# Editing a minibinder against a TPR protein

The starting design is a 74-residue helical minibinder set against a tetratricopeptide repeat (TPR) protein from Verrucomicrobiota.

Target: MSENEYISELRARWPRGWSSDQPNFEATPETIALADEAVREFPDSPKLWCMRGDLIQLASESCPHSLDDVLACYQRATEIDPQFVEAWESMGHFHSAVLDDEHTAQRFFNEAERLSGHHVA

Starting design: MRRFIRRFASLRDEDELYEYLVEVIGYAYENGGDIDAAVEKVIEEEGEELSPEDVEYLKRIAEAAAYLRARPER

Structure prediction before any mutation:
Amino acid sequence: MSENEYISELRARWPRGWSSDQPNFEATPETIALADEAVREFPDSPKLWCMRGDLIQLASESCPHSLDDVLACYQRATEIDPQFVEAWESMGHFHSAVLDDEHTAQRFFNEAERLSGHHVA
Amino acid sequence: MRRFIRRFASLRDEDELYEYLVEVIGYAYENGGDIDAAVEKVIEEEGEELSPEDVEYLKRIAEAAAYLRARPER
């Protein structure tokens, strides 16, 4: 599968449900396995690393990956491409919500804003 | 995210926190993405008295969850 085919397939499987009653409310083990395969095949794709990190956070309790694995995904994405805005945004939200560290989160959000040319009036 | 949200779980039942998060995200999705309004609505409907600190943390968790779920649209 090409890099773009992996991105498209992960998007198609992305957990979009807003209720536990909906199918695809959490990332399935099959989706996580696909994300693992994707970064194994394309280890220099910042997009795939960010998608994997996000999917691990959205995964069910059966997912074997840890908090450290999530952070490593986002860090790898910024190492590959420091201009990849999505990685900085994901780190901001991870630090704010998961680590309860709003000070560090704001630093990451500020970097994302700088890189994106934020349109705040 | 459920298995990573430790602080709220220490104050409340972990399943209860997850229920609040699910309801907030659902409401925000249906009403234009306003997380602040969604959190206030869900807390009011549940009749639960959360500290201002817990309300603020729930908002940050809900914002993070909404961001993660909206990734494909970016």

The binder lays helix 3 across the target's Leu58, His93 and Ala97, while helix 1 meets target Trp18 and Phe25. Its N-terminal loop lies near target Gln57 and Glu61, and its C-terminal tail near Trp14 and Arg16.

Every structure and outcome here is predicted; nothing was measured. Each step edits the working design, the best so far.

## Step 1: Ala64His

Q: What does Ala64His do to binding?

A: It is predicted to enhance binding, and is kept. In helix 3, alanine touches only the target's His93. Histidine holds that contact, reaches target Ala97 and Val98, and hydrogen bonds to Gln57. A ring with polar nitrogens seems to suit this partly greasy, partly polar spot.

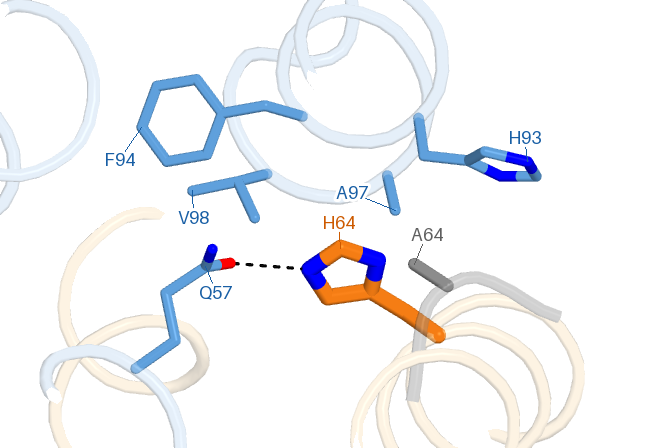
Ala64His beside Gln57, His93, Ala97 and Val98, with the old side chain gray, the new one orange and target residues blue. Here and below, any dashes link polar atoms that lie close in one sampled model; a bond that most other predictions lack is treated as absent in the text.

## Step 2: Phe4Ile and Tyr67Arg

Q: Would you expect Phe4Ile with Tyr67Arg to destabilise the complex?

A: No, the modelled complex is stabilised, and both edits carry forward. In the N-terminal loop, Ile4 retains phenylalanine's contact with target Val98 and adds Gln57. In helix 3, Arg67 rests on target His93 as tyrosine did, but also hydrogen bonds to it. Either edit could be responsible.

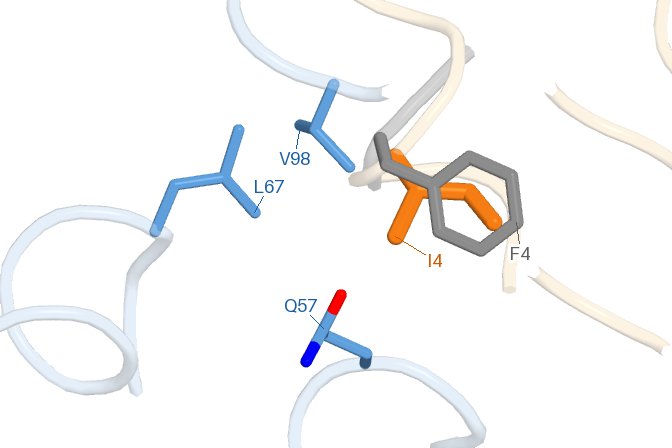
Phe4Ile with target Gln57, Leu67 and Val98.

## Step 3: Arg69Tyr and Pro72Asn

Q: Is the Arg69Tyr, Pro72Asn variant a stronger or weaker candidate?

A: Far weaker, by prediction, so it is dropped. Arg69, in helix 3, hydrogen bonds to the target backbone at Gly17 and Phe25. Tyrosine lies along target Pro15 to Gly17 but loses the Gly17 bond. In the tail, Asn72 adds hydrogen bonds, including one to target Lys47. Meanwhile, binder Met1 lets go of target Phe25, Glu26 and Leu58.

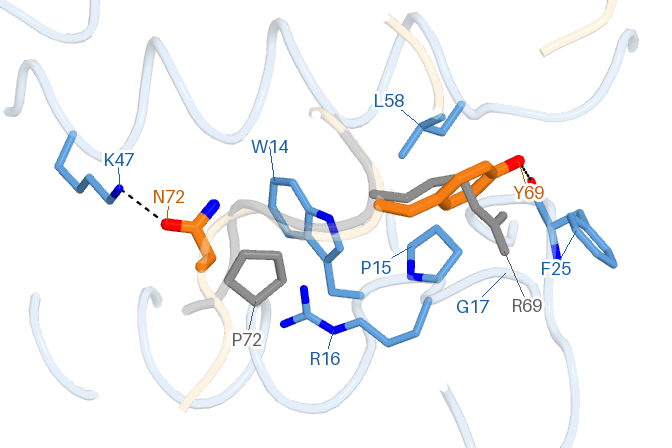
Arg69Tyr and Pro72Asn among target Trp14 to Gly17, Phe25, Lys47 and Leu58.

## Step 4: Arg69Tyr and Glu73Ala

Q: Does Arg69Tyr with Glu73Ala push affinity up or down?

A: Predicted affinity goes sharply down, and neither edit stays. Tyr69 again gives up the bond to target Gly17, and binder Met1 loses the same partners. In the tail, Ala73 lacks glutamate's glancing contact with target Arg16. The two effects cannot be separated here.

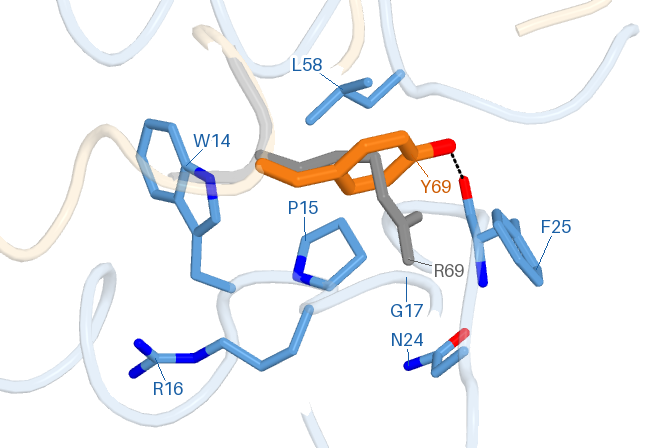
Arg69Tyr near target Pro15, Arg16, Gly17, Phe25 and Leu58.

## Step 5: Glu73Ala

Q: If the working design acquires Glu73Ala alone, which way does binding move?

A: Steeply downward in the prediction, so Glu73 remains. Both residues only graze target Arg16, which hardly explains so large a drop. Losing a negative charge near that arginine may matter, as may the lost bond between binder Met1 and target Glu26.

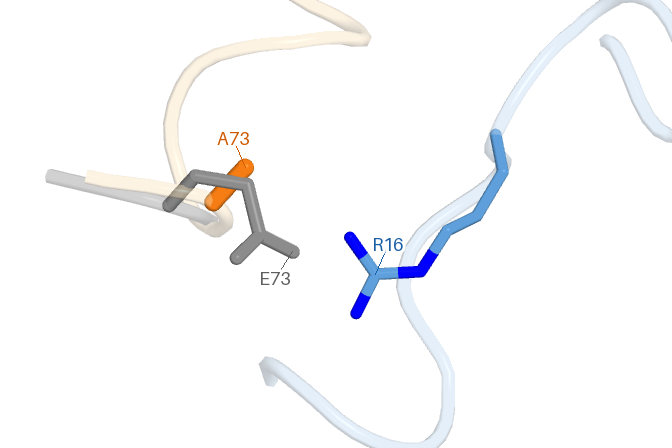
Glu73Ala next to target Arg16.

## Step 6: Arg60Lys and Arg69Tyr

Q: Is the Arg60Lys, Arg69Tyr variant a stronger binder than the working design?

A: No, it is computed to be much weaker and is discarded. Lys60, in helix 3, preserves the salt bridge to target Asp100 and adds one to Glu102. Tyr69 repeats its pattern, with the target Gly17 bond gone and binder Met1 losing contacts, which makes it the likelier cause.

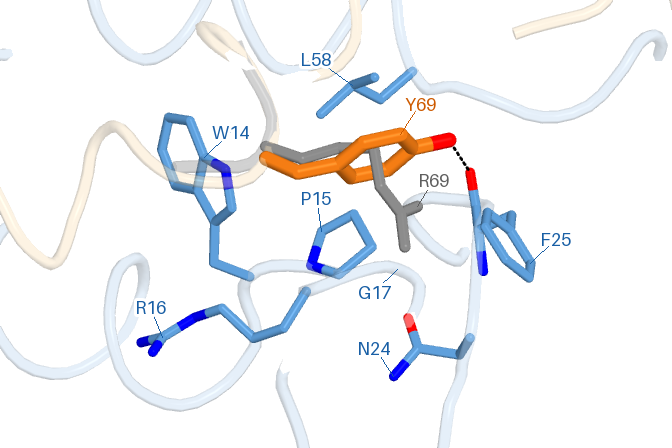
Arg69Tyr against target Pro15 to Gly17, Phe25 and Leu58.

## Step 7: Gly26Ile and Pro72Asn

Q: How does Gly26Ile with Pro72Asn affect binding?

A: It impairs predicted binding, and is not kept. In helix 1, Gly26 skims target Trp18, while isoleucine finds no lasting partner. Asn72 trades proline's packing on target Arg11 and Trp14 for contact with Met51 and hydrogen bonds to Arg11, Arg16 and Lys47. Binder Met1 again loses contacts.

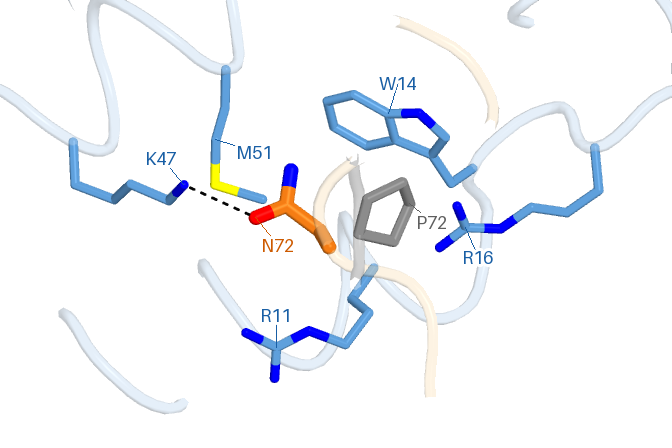
Pro72Asn with target Arg11, Trp14, Arg16, Lys47 and Met51.

## Step 8: Ile25Met and Arg60Tyr

Q: Should Ile25Met with Arg60Tyr destabilise the complex?

A: Yes, it is likely destabilised, and the pair is dropped. In helix 1, Ile25 sits against target Phe25, whereas methionine merely brushes Trp18. Tyr60 gives up the salt bridge to target Asp100 for contacts with Ser96 and Ala97. Either change might account for the decline.

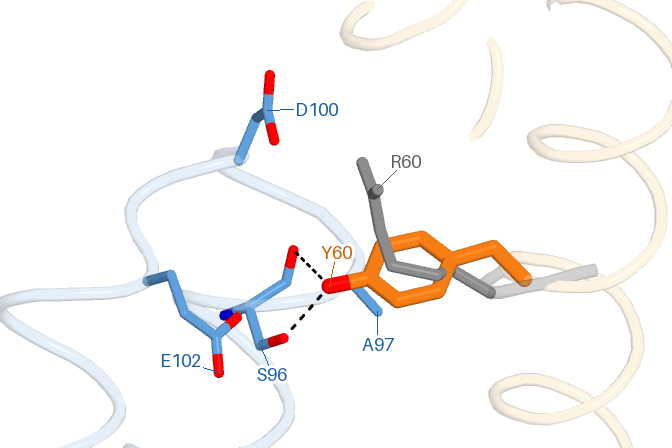
Arg60Tyr near target Ser96, Ala97, Asp100 and Glu102.

## Step 9: Ile61Leu and Arg74Leu

Q: Do Ile61Leu and Arg74Leu make a stronger or weaker candidate?

A: Neither; the prediction is about equivalent, and the working design stands. Leu61, in helix 3, touches target Ala97 more lightly than isoleucine does. The terminal Arg74 only grazes target Arg11 and Glu86, so leucine probably has little to lose by making no contact.

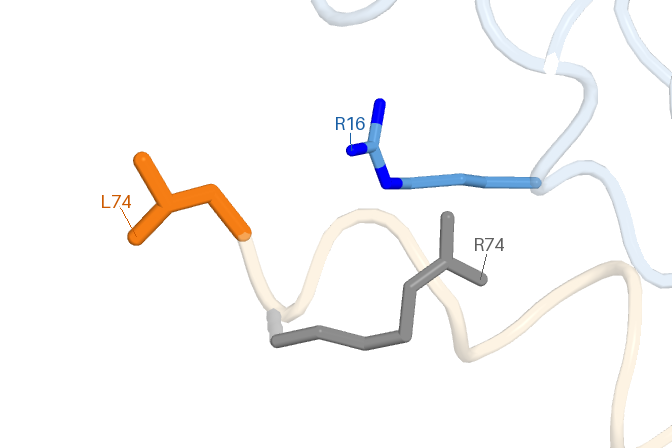
Arg74Leu near target Arg16, with the old binder laid onto the new pose.

## Step 10: Arg60Gln and Arg74Leu

Q: In your opinion, does Arg60Gln with Arg74Leu raise or lower affinity?

A: Predicted affinity hardly moves, and neither edit is adopted. Gln60 exchanges the salt bridge to target Asp100 for hydrogen bonds to Ser96 and contact with Ala97, while Leu74 skims target Arg11. The bridge looks replaceable, so its loss alone is a poor explanation for step 8.

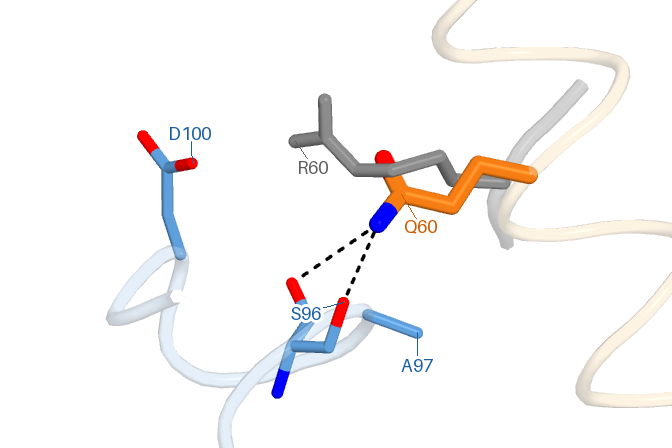
Arg60Gln with target Ser96, Ala97 and Asp100.

## Step 11: Pro72Asn

Q: Suppose the working design gains only Pro72Asn: where does binding go?

A: Far downward, the model predicts, so proline stays. Asparagine hydrogen bonds to target Arg11, Arg16 and Lys47 and touches Trp14 and Met51. Yet binder Met1 loses target Phe25, Glu26 and Leu58. Gains at one end of the binder may be costing contacts at the other.

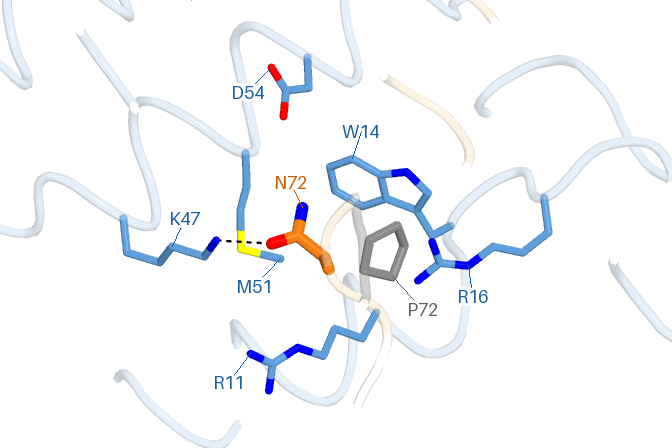
Pro72Asn among target Arg11, Trp14, Arg16, Lys47 and Met51.

## Step 12: Leu68Ile

Q: Does the Leu68Ile variant bind more strongly than the working design?

A: No, it is computed to be about equal, and Leu68 is retained. Both side chains lie in helix 3 against target Asp54, Gln57 and Leu58, with a backbone hydrogen bond to Trp14. The site apparently accepts either shape of aliphatic side chain.

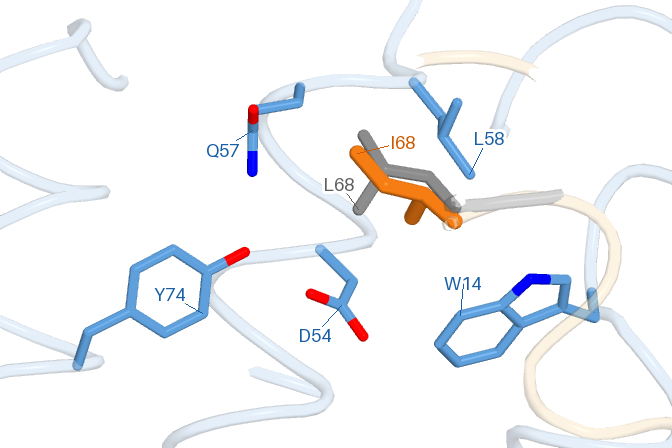
Leu68Ile with target Trp14, Asp54, Gln57 and Leu58.

## Step 13: Arg2Lys and Tyr18Lys

Q: What happens to binding with Arg2Lys and Tyr18Lys?

A: It is heavily impaired in the prediction, and both are discarded. Arg2 leans on target Glu61, and Tyr18, in helix 1, hydrogen bonds to target Glu26. Neither lysine holds a contact, and binder Met1 loses several too. Positive charge near these glutamates does not seem to be enough.

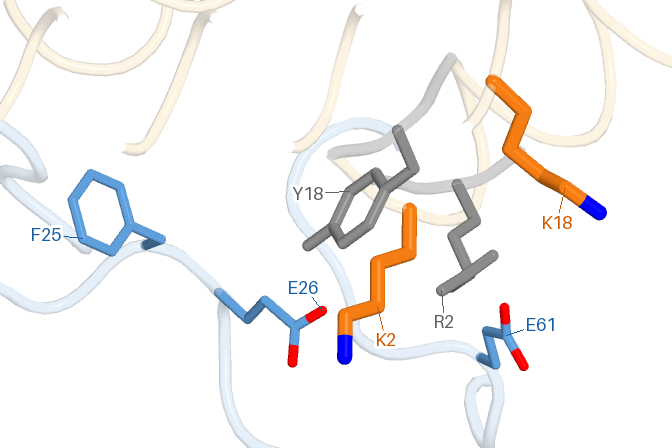
Arg2Lys and Tyr18Lys near target Phe25, Glu26 and Glu61.

## Step 14: Met1Arg and Arg67Asn

Q: Would Met1Arg with Arg67Asn destabilise the complex?

A: Yes, severely in the model, so the pair is dropped. Met1 nestles against target Phe25 and Leu58, with backbone bonds to Glu26 and Ala59. Arginine keeps none of this, plausibly because a charge suits that greasy patch poorly. The shorter Asn67 loses target His93, and the binder shifts position. Both edits may contribute.

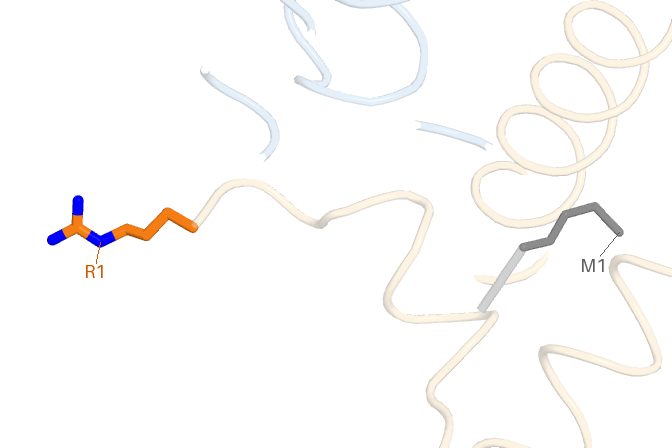
Met1Arg, with the old binder laid onto the new pose and no target residue close enough to draw.

## Step 15: Ile4Thr and Arg67Lys

Q: Would Ile4Thr with Arg67Lys give a stronger or weaker candidate?

A: A much weaker one, by prediction, and it is set aside. Thr4 still meets target Gln57 and Val98, though with less hydrophobic surface. Lys67 touches target His93 without arginine's hydrogen bond. Binder Arg3 also loses target Ser60, Cys63 and Leu67, suggesting a loosened N-terminal loop.

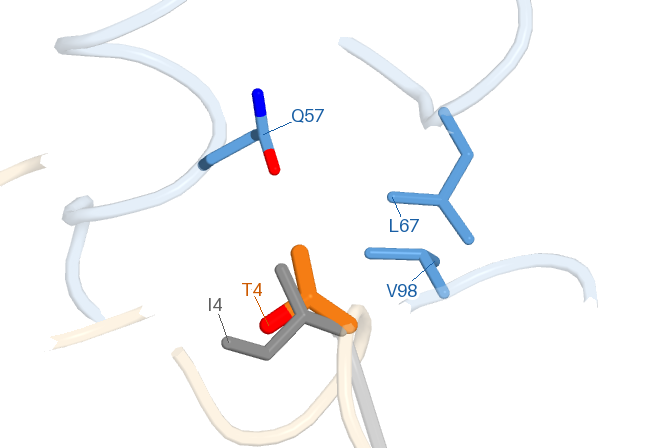
Ile4Thr with target Gln57, Leu67 and Val98.

## Step 16: Val22Lys and Pro72Asn

Q: Does Val22Lys with Pro72Asn send affinity up or down?

A: Up, in the prediction, and both edits join the working design. In helix 1, Lys22 lies on target Phe25 as valine did. Asn72 touches target Trp14 and Met51 and bonds to Arg16 and Lys47, while binder Arg69 and Arg71 gain backbone bonds to Arg16. This time binder Met1 stays seated. Since Pro72Asn alone fares badly, Lys22 appears to make the difference, though its contacts do not show how.

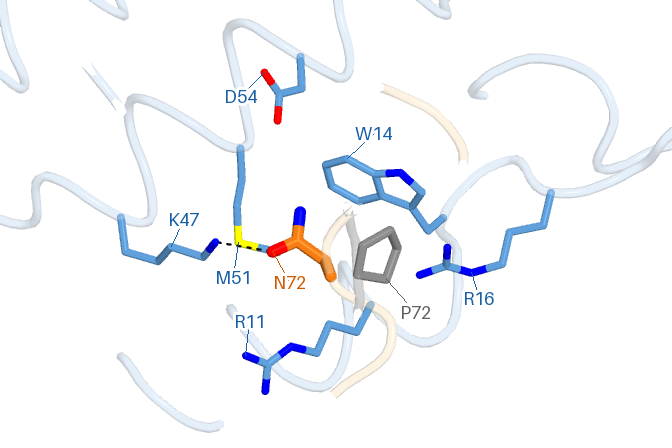
Pro72Asn beside target Trp14, Arg16, Lys47 and Met51.

## Step 17: Ala9Lys and Gly26Ile

Q: If the working design takes on Ala9Lys and Gly26Ile, which way does binding move?

A: Predicted binding falls a long way, and neither is kept. Lys9, in the N-terminal loop, brushes target Asp100, where alanine had no partner. Ile26 now presses on target Trp18, and binder Arg3 loses target Ile56. These small changes do not readily explain the fall.

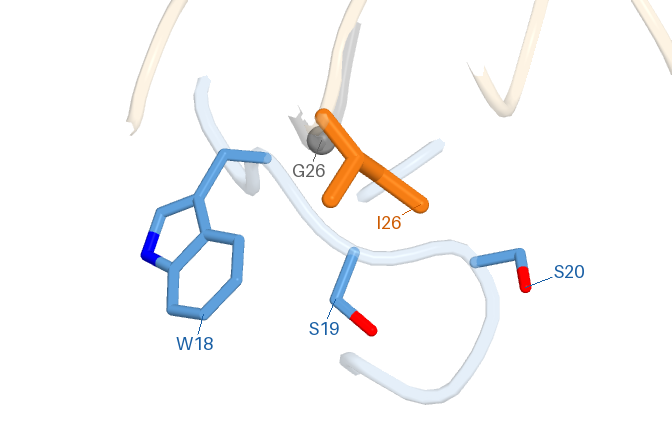
Gly26Ile near target Trp18, Ser19 and Ser20.

## Step 18: Leu68Ile and Arg69Tyr

Q: Is the Leu68Ile, Arg69Tyr variant a stronger binder than the working design?

A: No, it is predicted to be far weaker and is dropped. Ile68 keeps leucine's contacts and was neutral earlier, which points to Tyr69. It loses arginine's bonds to the target backbone at Pro15 and Gly17, and binder Met1 loses contacts once more. A single hydroxyl probably cannot replace a guanidinium group that serves several backbone carbonyls.

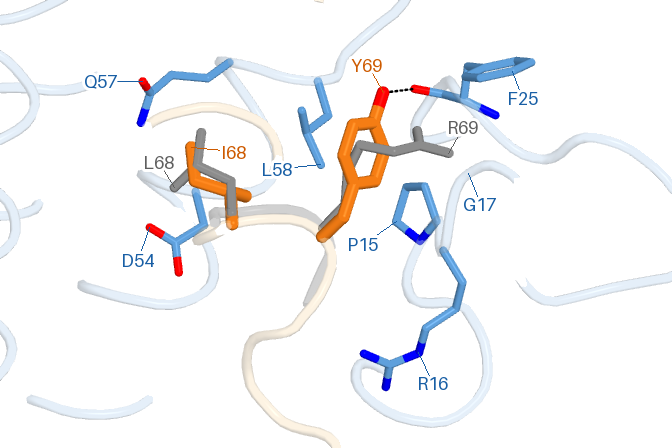
Arg69Tyr and Leu68Ile with target Pro15 to Gly17, Phe25, Asp54, Gln57 and Leu58.

## Step 19: Arg60Lys

Q: What does Arg60Lys alone do to binding?

A: It leaves predicted binding about unchanged, so Arg60 stays. Lysine keeps the salt bridge to target Asp100 and adds Glu102, Ser96 and Ala97 as partners, to no clear benefit. This further implicates Tyr69 in step 6.

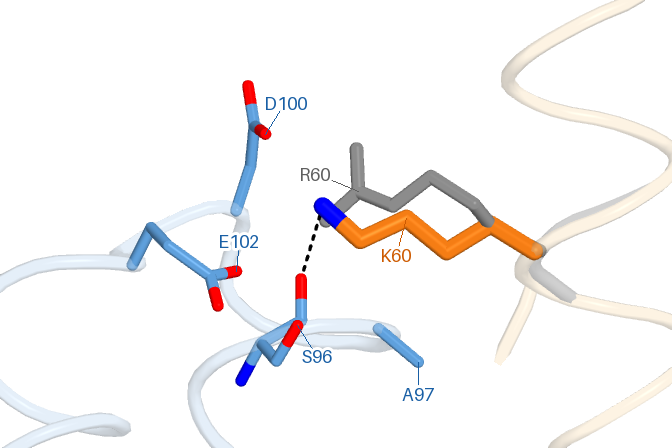
Arg60Lys with target Ser96, Ala97, Asp100 and Glu102.

## What this target wants

The best design comes from step 16 and carries Phe4Ile, Val22Lys, Ala64His, Tyr67Arg and Pro72Asn. It is predicted to bind far better than the start, with a confidently modelled interface.

Final design: MRRIIRRFASLRDEDELYEYLKEVIGYAYENGGDIDAAVEKVIEEEGEELSPEDVEYLKRIAEHAARLRARNER

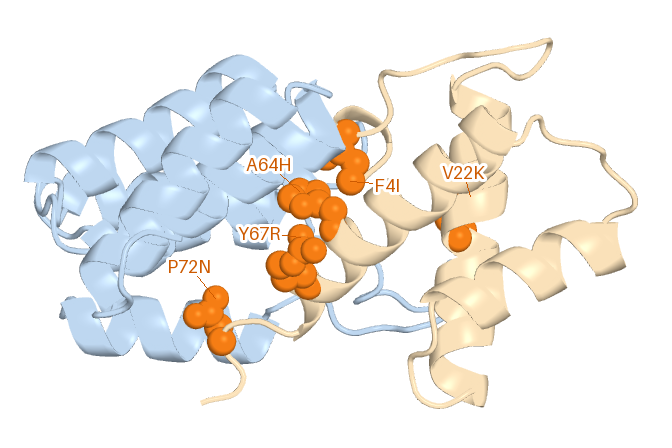
The final complex, target pale blue and binder pale orange, with side chains that differ from the start as orange spheres.

In helix 3, the predictions favor His64 between target Gln57 and His93, Arg67 bonding to His93, leucine or isoleucine at 68 against target Leu58, and Arg69 bonding to the target's backbone around Gly17 and Phe25.

At the N-terminus, they favor hydrophobic Met1 on target Phe25 and Leu58 and Ile4 on Val98, with Arg2 and Arg3 left in place. In helix 1, they favor keeping Tyr18 by target Glu26 and Ile25 on the target's aromatic rings, although all these preferences rest on paired edits. In the tail, they favor acidic Glu73 near target Arg16, and Asn72 only alongside Lys22. Binder positions 60, 61 and 74 tolerate some change.

The predictions argue against tyrosine at 69, alanine at 73 and, less certainly, isoleucine at 26. Above all, they warn against adding local contacts at the cost of Met1's hold on the target.